# Designing a nanobody against a Spirochaetales stress responsive protein

The surface this nanobody covers is mainly helical, with neighbouring strands and a loop at its margins. It belongs to a stress responsive protein from Spirochaetales, and the sequence shown may be a single domain. All structures and outcomes here come from calculation, and none from experiment.

Target sequence: MISHNVFFELKNDSEEAVSKLISECHKYLKPIEGIIYFIAGSMHEEHDRDVNVRDYHVATHVTFRNQEAHDKYQIHPLHNEFAERNKDNWKSVRVFDWLPDYNC

Starting nanobody: QVQLQESGGGLVQPGGSLRLSCAASGDISKYLNLGWYRQSPGKQRELVATIWFYGYPYHVYSVKGRFTISRENAKNAWYLQMNSLKPEDTGVYYCHAVKSSREDSWGQGTQVTVSS

Residues are numbered sequentially along each chain, without an antibody numbering scheme. Every substitution is in the binder, and each variant is compared with its parent, the best design up to that point. The starting nanobody has no reliably modelled position on the target.

## The three CDR loops

What does L32W do in CDR1? It underperforms in silico. Neither leucine nor the bulkier tryptophan gives a dependable model of the complex, so contacts cannot explain the drop.

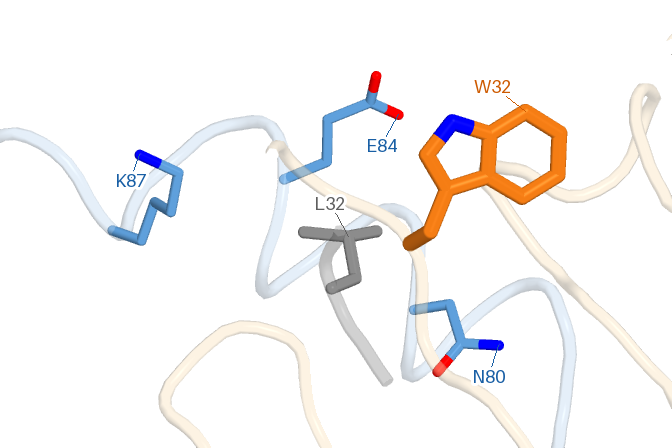
L32W near target N80, E84 and K87, with the old side chain gray, the new one orange and target residues blue. Here and below, any dashes link polar atoms that lie close in one sampled model; the text goes by what most predictions agree on, which may be fewer bonds.

How does L32Y+S100H fare, with rings added to CDR1 and CDR3? It is predicted to bind worse. The binder's placement remains uncertain, and the effects of the two substitutions cannot be separated.

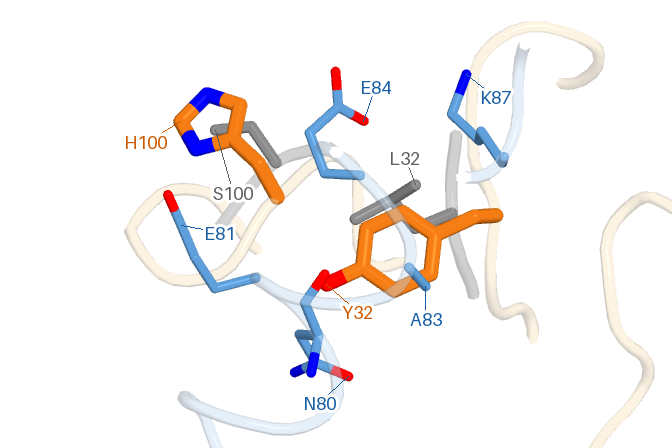
L32Y+S100H with target N80, E81, A83, E84 and K87.

What happens with S101K in CDR3? Predicted binding diminishes. A small hydroxyl side chain becomes long and positively charged, but there is no trustworthy interface from which to read the cause.

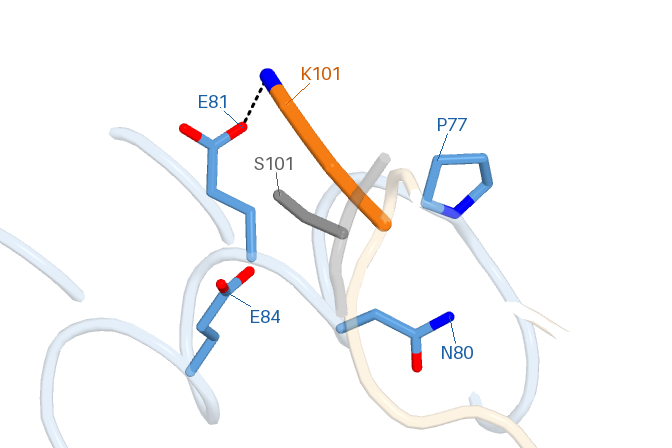
S101K with target P77, N80, E81 and E84.

And L32R+V98I, spanning CDR1 and CDR3? This pair underperforms the parent in silico. It puts a charge in place of leucine and slightly enlarges a hydrophobic residue, leaving the binding mode unresolved.

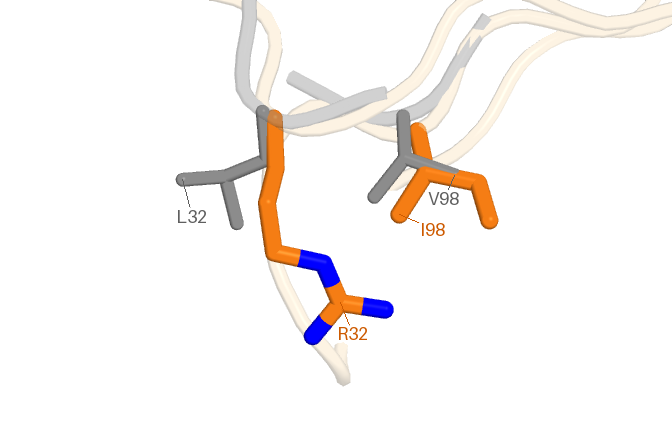
L32R+V98I, with the old binder laid onto the new pose and no target residue close enough to draw.

What is the effect of W52Q in CDR2? The variant is predicted to bind worse. Glutamine keeps the ability to hydrogen-bond and gives up the broad aromatic surface, though neither model is firm enough to show whether that matters.

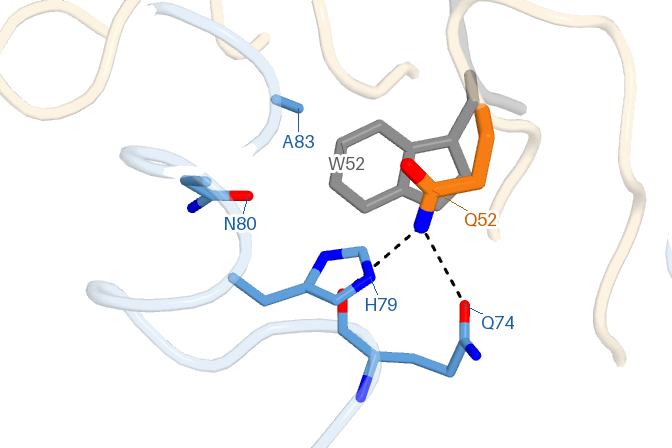
W52Q with target Q74, H79, N80 and A83.

How does Y58D+S101G compare? It underperforms in silico. CDR2 gains a negative charge and CDR3 a flexible glycine, yet the binder still finds no settled position. The starting sequence remains the parent.

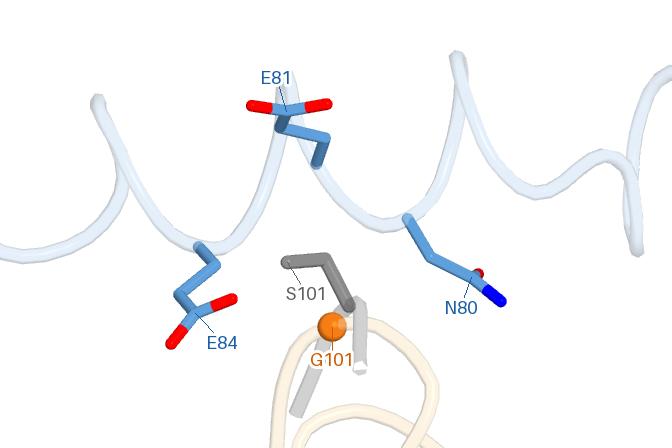
S101G with target N80, E81 and E84.

## CDR2 and CDR3

What does Y58R do in CDR2? It is predicted to boost binding greatly and becomes the new parent. The complex can now be modelled with confidence, with binder R58 hydrogen-bonding to target H70 and forming salt bridges with target D71 and D97. A positive hydrogen-bond donor plausibly suits this acidic patch, which could have repelled the aspartate tried earlier.

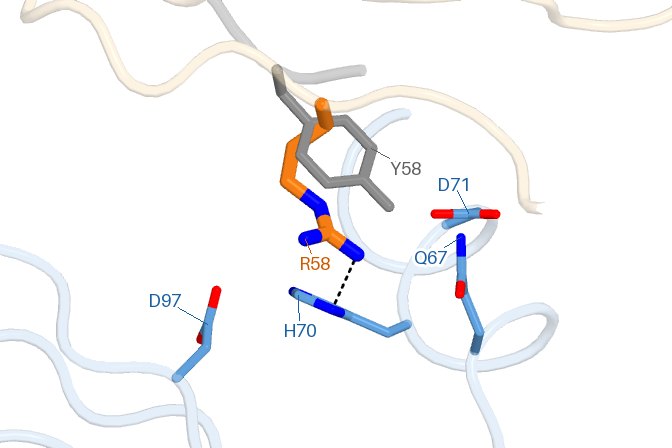
Y58R with target Q67, H70, D71 and D97.

How does S101Q behave in this background? It is predicted to bind far worse. Binder S101 lies against target N80 and E81, hydrogen-bonds to E81 and E84, and also reaches E84 through a backbone hydrogen bond. With glutamine, the model loses its defined binding mode. There may be little room here for a long side chain, which would fit the lysine result too.

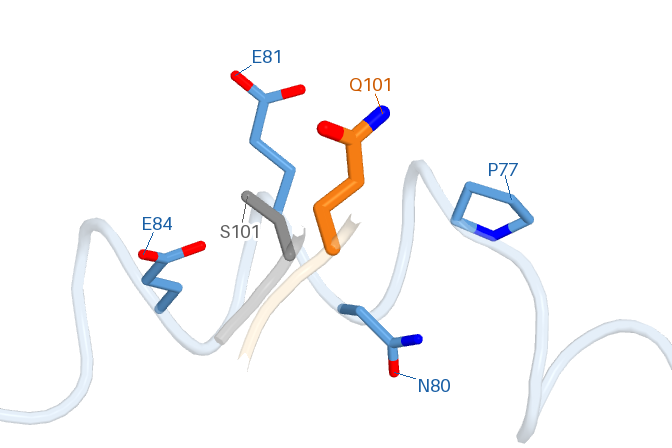
S101Q with target P77, N80, E81 and E84.

What follows from Y56F in CDR2? The variant underperforms by a wide margin in silico. Binder Y56 rests on target H4, V95 and D97 and hydrogen-bonds to H4, H70 and D97. Phenylalanine lacks only the hydroxyl, yet no reliable placement survives. This suggests that the site needs tyrosine's polar tip as well as its ring.

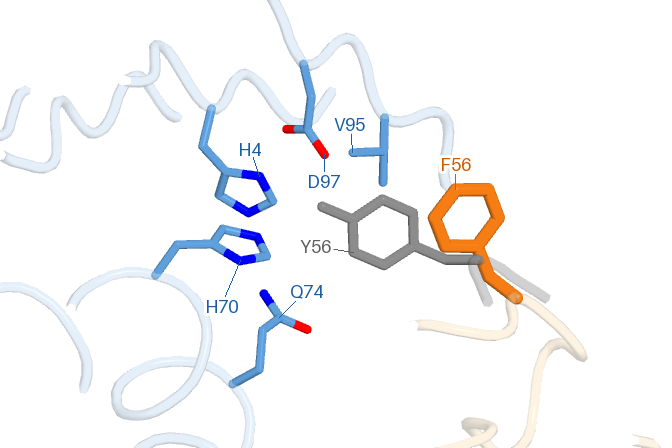
Y56F with target H4, H70, Q74, V95 and D97.

What about F53Q, in the same loop? Predicted binding diminishes sharply. Binder F53 packs against target K87 and W90, and with glutamine the docking becomes uncertain. The lysine's hydrocarbon stretch and the tryptophan's ring offer a nonpolar surface that an amide probably covers poorly.

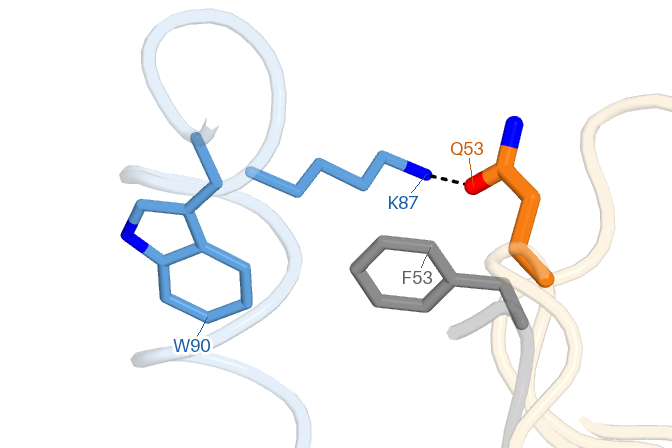
F53Q with target K87 and W90.

How does the conservative CDR2 substitution T50S turn out? It is predicted to bind much worse. Binder T50 only grazes target I75, but removing its methyl group leaves no dependable model of the complex. So slight a contact does not explain the loss, and threonine may instead help shape the loop. The parent still carries Y58R alone.

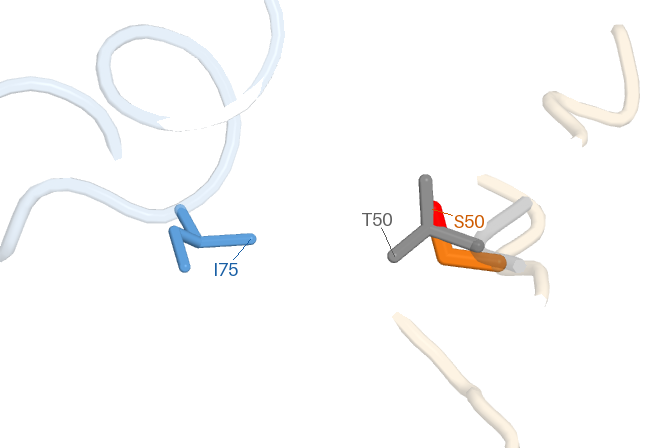
T50S with target I75.

## Around target Q74, N80 and E84

What does N33R bring to CDR1? It outperforms the parent in silico and is carried forward. Binder N33 makes only glancing contact with target Q74 and I75. Arginine hydrogen-bonds to the backbone of Q74, lies against I75 and hydrogen-bonds to target N80. Its length probably lets it bridge a gap that asparagine leaves open.

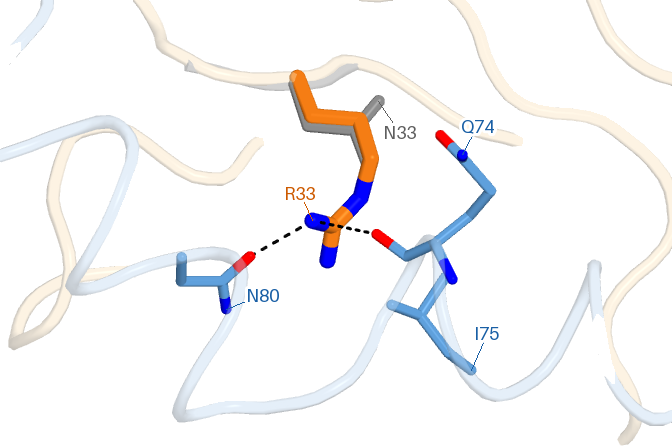
N33R with target Q74, I75 and N80.

What does S101A change in CDR3? Predicted binding stays about the same, so serine is retained. In this parent, binder S101 simply packs against target N80 and E81. Alanine does likewise, and adds packing and a backbone hydrogen bond with E84. Small size appears to matter more here than the hydroxyl.

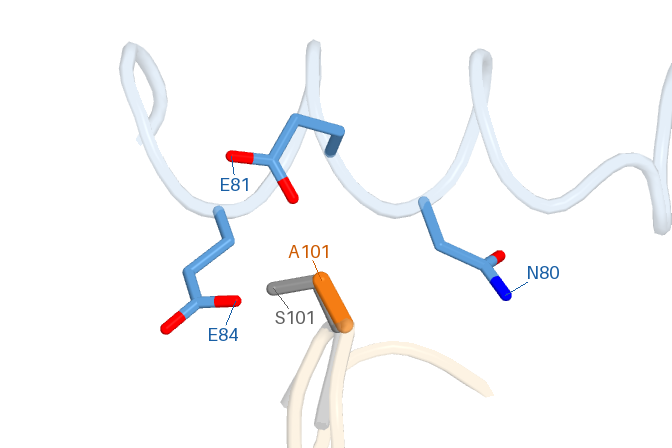
S101A with target N80, E81 and E84.

How does W52D+S100G perform across CDR2 and CDR3? It is predicted to bind far worse. Binder W52 hydrogen-bonds to target Q74 and covers H79 and A83, while binder S100 just brushes target E84. The variant has no well-defined placement. Losing the tryptophan is the likelier cause, although this pair does not isolate it.

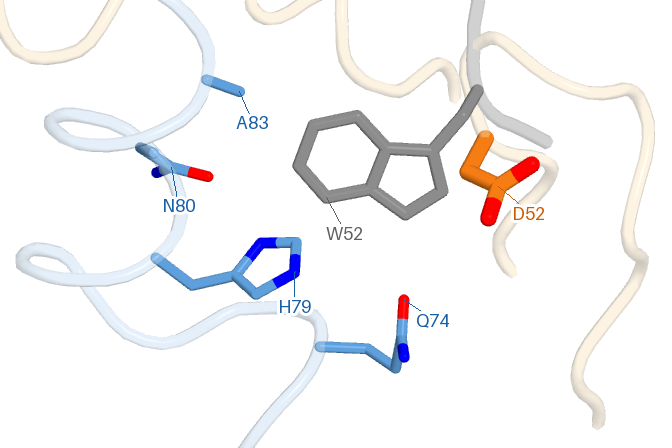
W52D with target Q74, H79, N80 and A83.

And R58N+S100G, in the same two loops? This variant is predicted to bind better and takes over as the parent. Binder R58 had a hydrogen bond to target H70 and, by this stage, a salt bridge only to D97. N58 gives up the salt bridge, hydrogen-bonds to target Q67, H70 and D71, and packs on H70 and Q74. Nearby, binder Y56 gains packing on H70 and Q74 while losing its hydrogen bond to target H4. G100 touches E84 as lightly as serine did.

The compact amide may fit the helix more closely, so a positive charge seems dispensable at position 58. Neither substitution is tested alone, however, and the gain belongs to the pair.

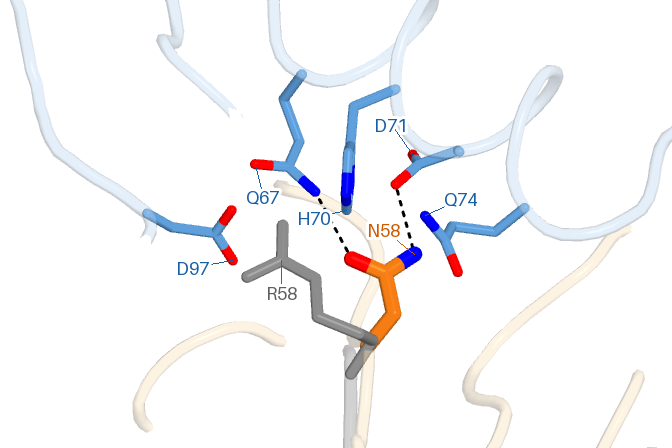
R58N with target Q67, H70, D71, Q74 and D97.

What comes of L34V+S101A, in CDR1 and CDR3? It roughly matches the parent in silico and is not kept. Binder position 34 makes no lasting target contact with either side chain. A101 loses the serine's side-chain hydrogen bond to target E84, keeps the backbone one, and packs on N80, E81 and E84. Binder N58 also loses its packing on target Q74. Alanine again seems tolerated at 101.

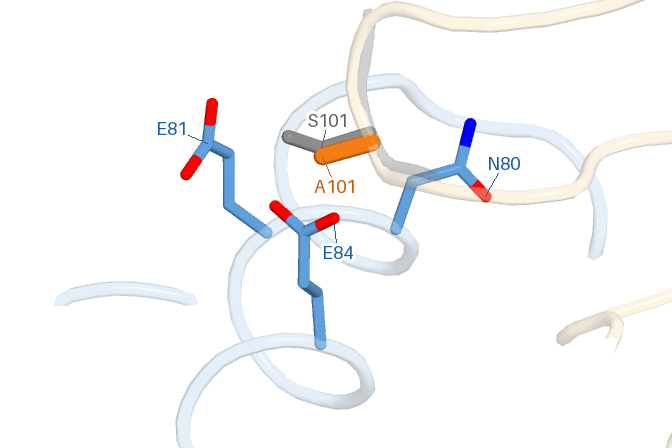
S101A with target N80, E81 and E84.

## The side facing target A83 and K87

What does L32H do in CDR1? It is predicted to diminish binding severely. Binder L32 nestles among target N80, A83, E84 and K87, whereas histidine reaches only A83 and K87. Binder S101 loses its packing on N80 as well. Leucine's branched, nonpolar shape probably fits this surface better than a flat polar ring. The earlier variants with tryptophan, tyrosine or arginine here agree, though their structures are uncertain.

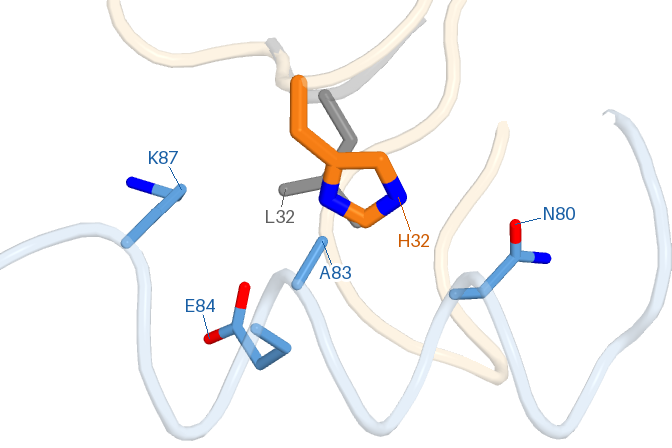
L32H with target N80, A83, E84 and K87.

How does W52N fare in CDR2? It underperforms heavily in silico. Binder W52 supplies a hydrogen bond to target Q74 along with packing on H79 and A83, and with asparagine the complex is no longer reliably modelled. Together with the glutamine and aspartate variants, this suggests that a smaller polar group cannot stand in for the indole ring.

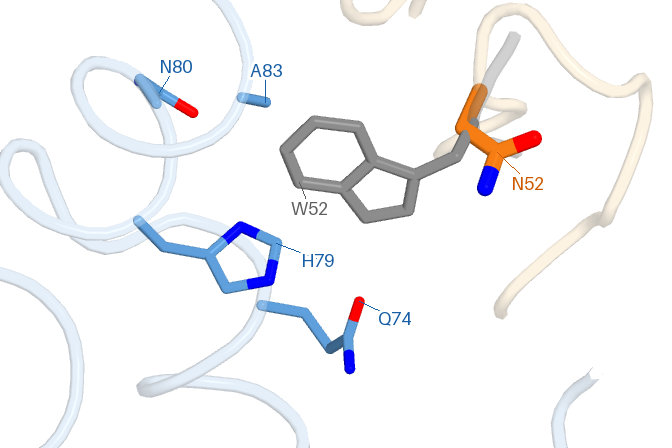
W52N with target Q74, H79, N80 and A83.

What is the result of F53V+V98S, in CDR2 and CDR3? The pair is predicted to bind much worse. In the parent, binder F53 lies on target K87 and W90, and binder V98 only skims target N80. The variant has no settled binding mode. Valine may be too short to replace the ring, but V98S could also contribute.

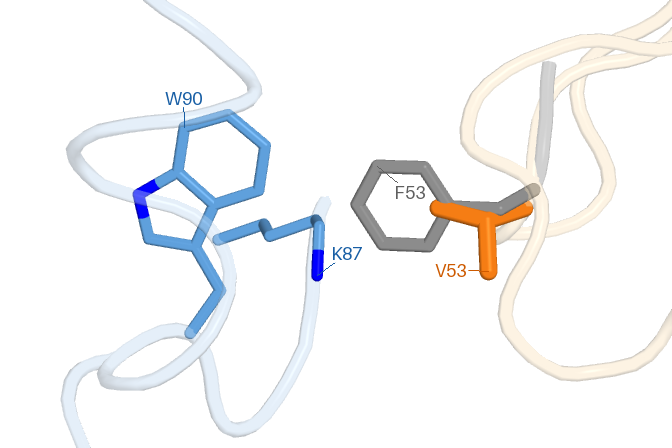
F53V with target K87 and W90.

## The whole interface

The best design overall carries N33R+Y58N+S100G relative to the start. It is predicted to bind far better than the starting nanobody, and its interface is modelled with confidence.

Final nanobody: QVQLQESGGGLVQPGGSLRLSCAASGDISKYLRLGWYRQSPGKQRELVATIWFYGYPNHVYSVKGRFTISRENAKNAWYLQMNSLKPEDTGVYYCHAVKGSREDSWGQGTQVTVSS

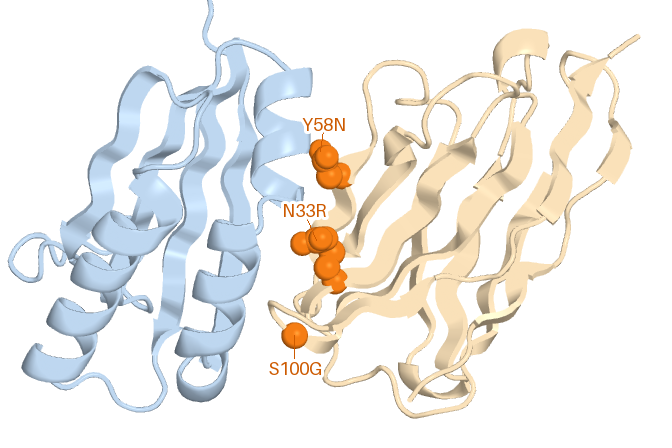
The final complex, with the target pale blue, the binder pale orange and side chains that differ from the start as orange spheres.

The predictions favor a binder whose CDR2 aromatics carry much of the interface. W52 covers target H79 and A83 and hydrogen-bonds to Q74, while F53 lies on target K87 and W90. Y56 spans target strand and helix, with hydrogen bonds to H70 and D97. Binder L47, Y54 and H59 also contact target I75, V93 and Q67 respectively, but no variant tests them.

At binder position 58, the models favor a hydrogen-bond donor facing target H70 and D71, either arginine or, alongside G100, asparagine. In CDR1 they favor leucine at 32 for close packing and arginine at 33 to reach target Q74 and N80. Position 101, beside target N80, E81 and E84, does best with a small serine or alanine.

The predictions argue against smaller or polar replacements for W52 and F53, rings at 32 and long side chains at 101. They also disfavor trimming the hydroxyl from Y56 or the methyl from T50, conservative as those substitutions look.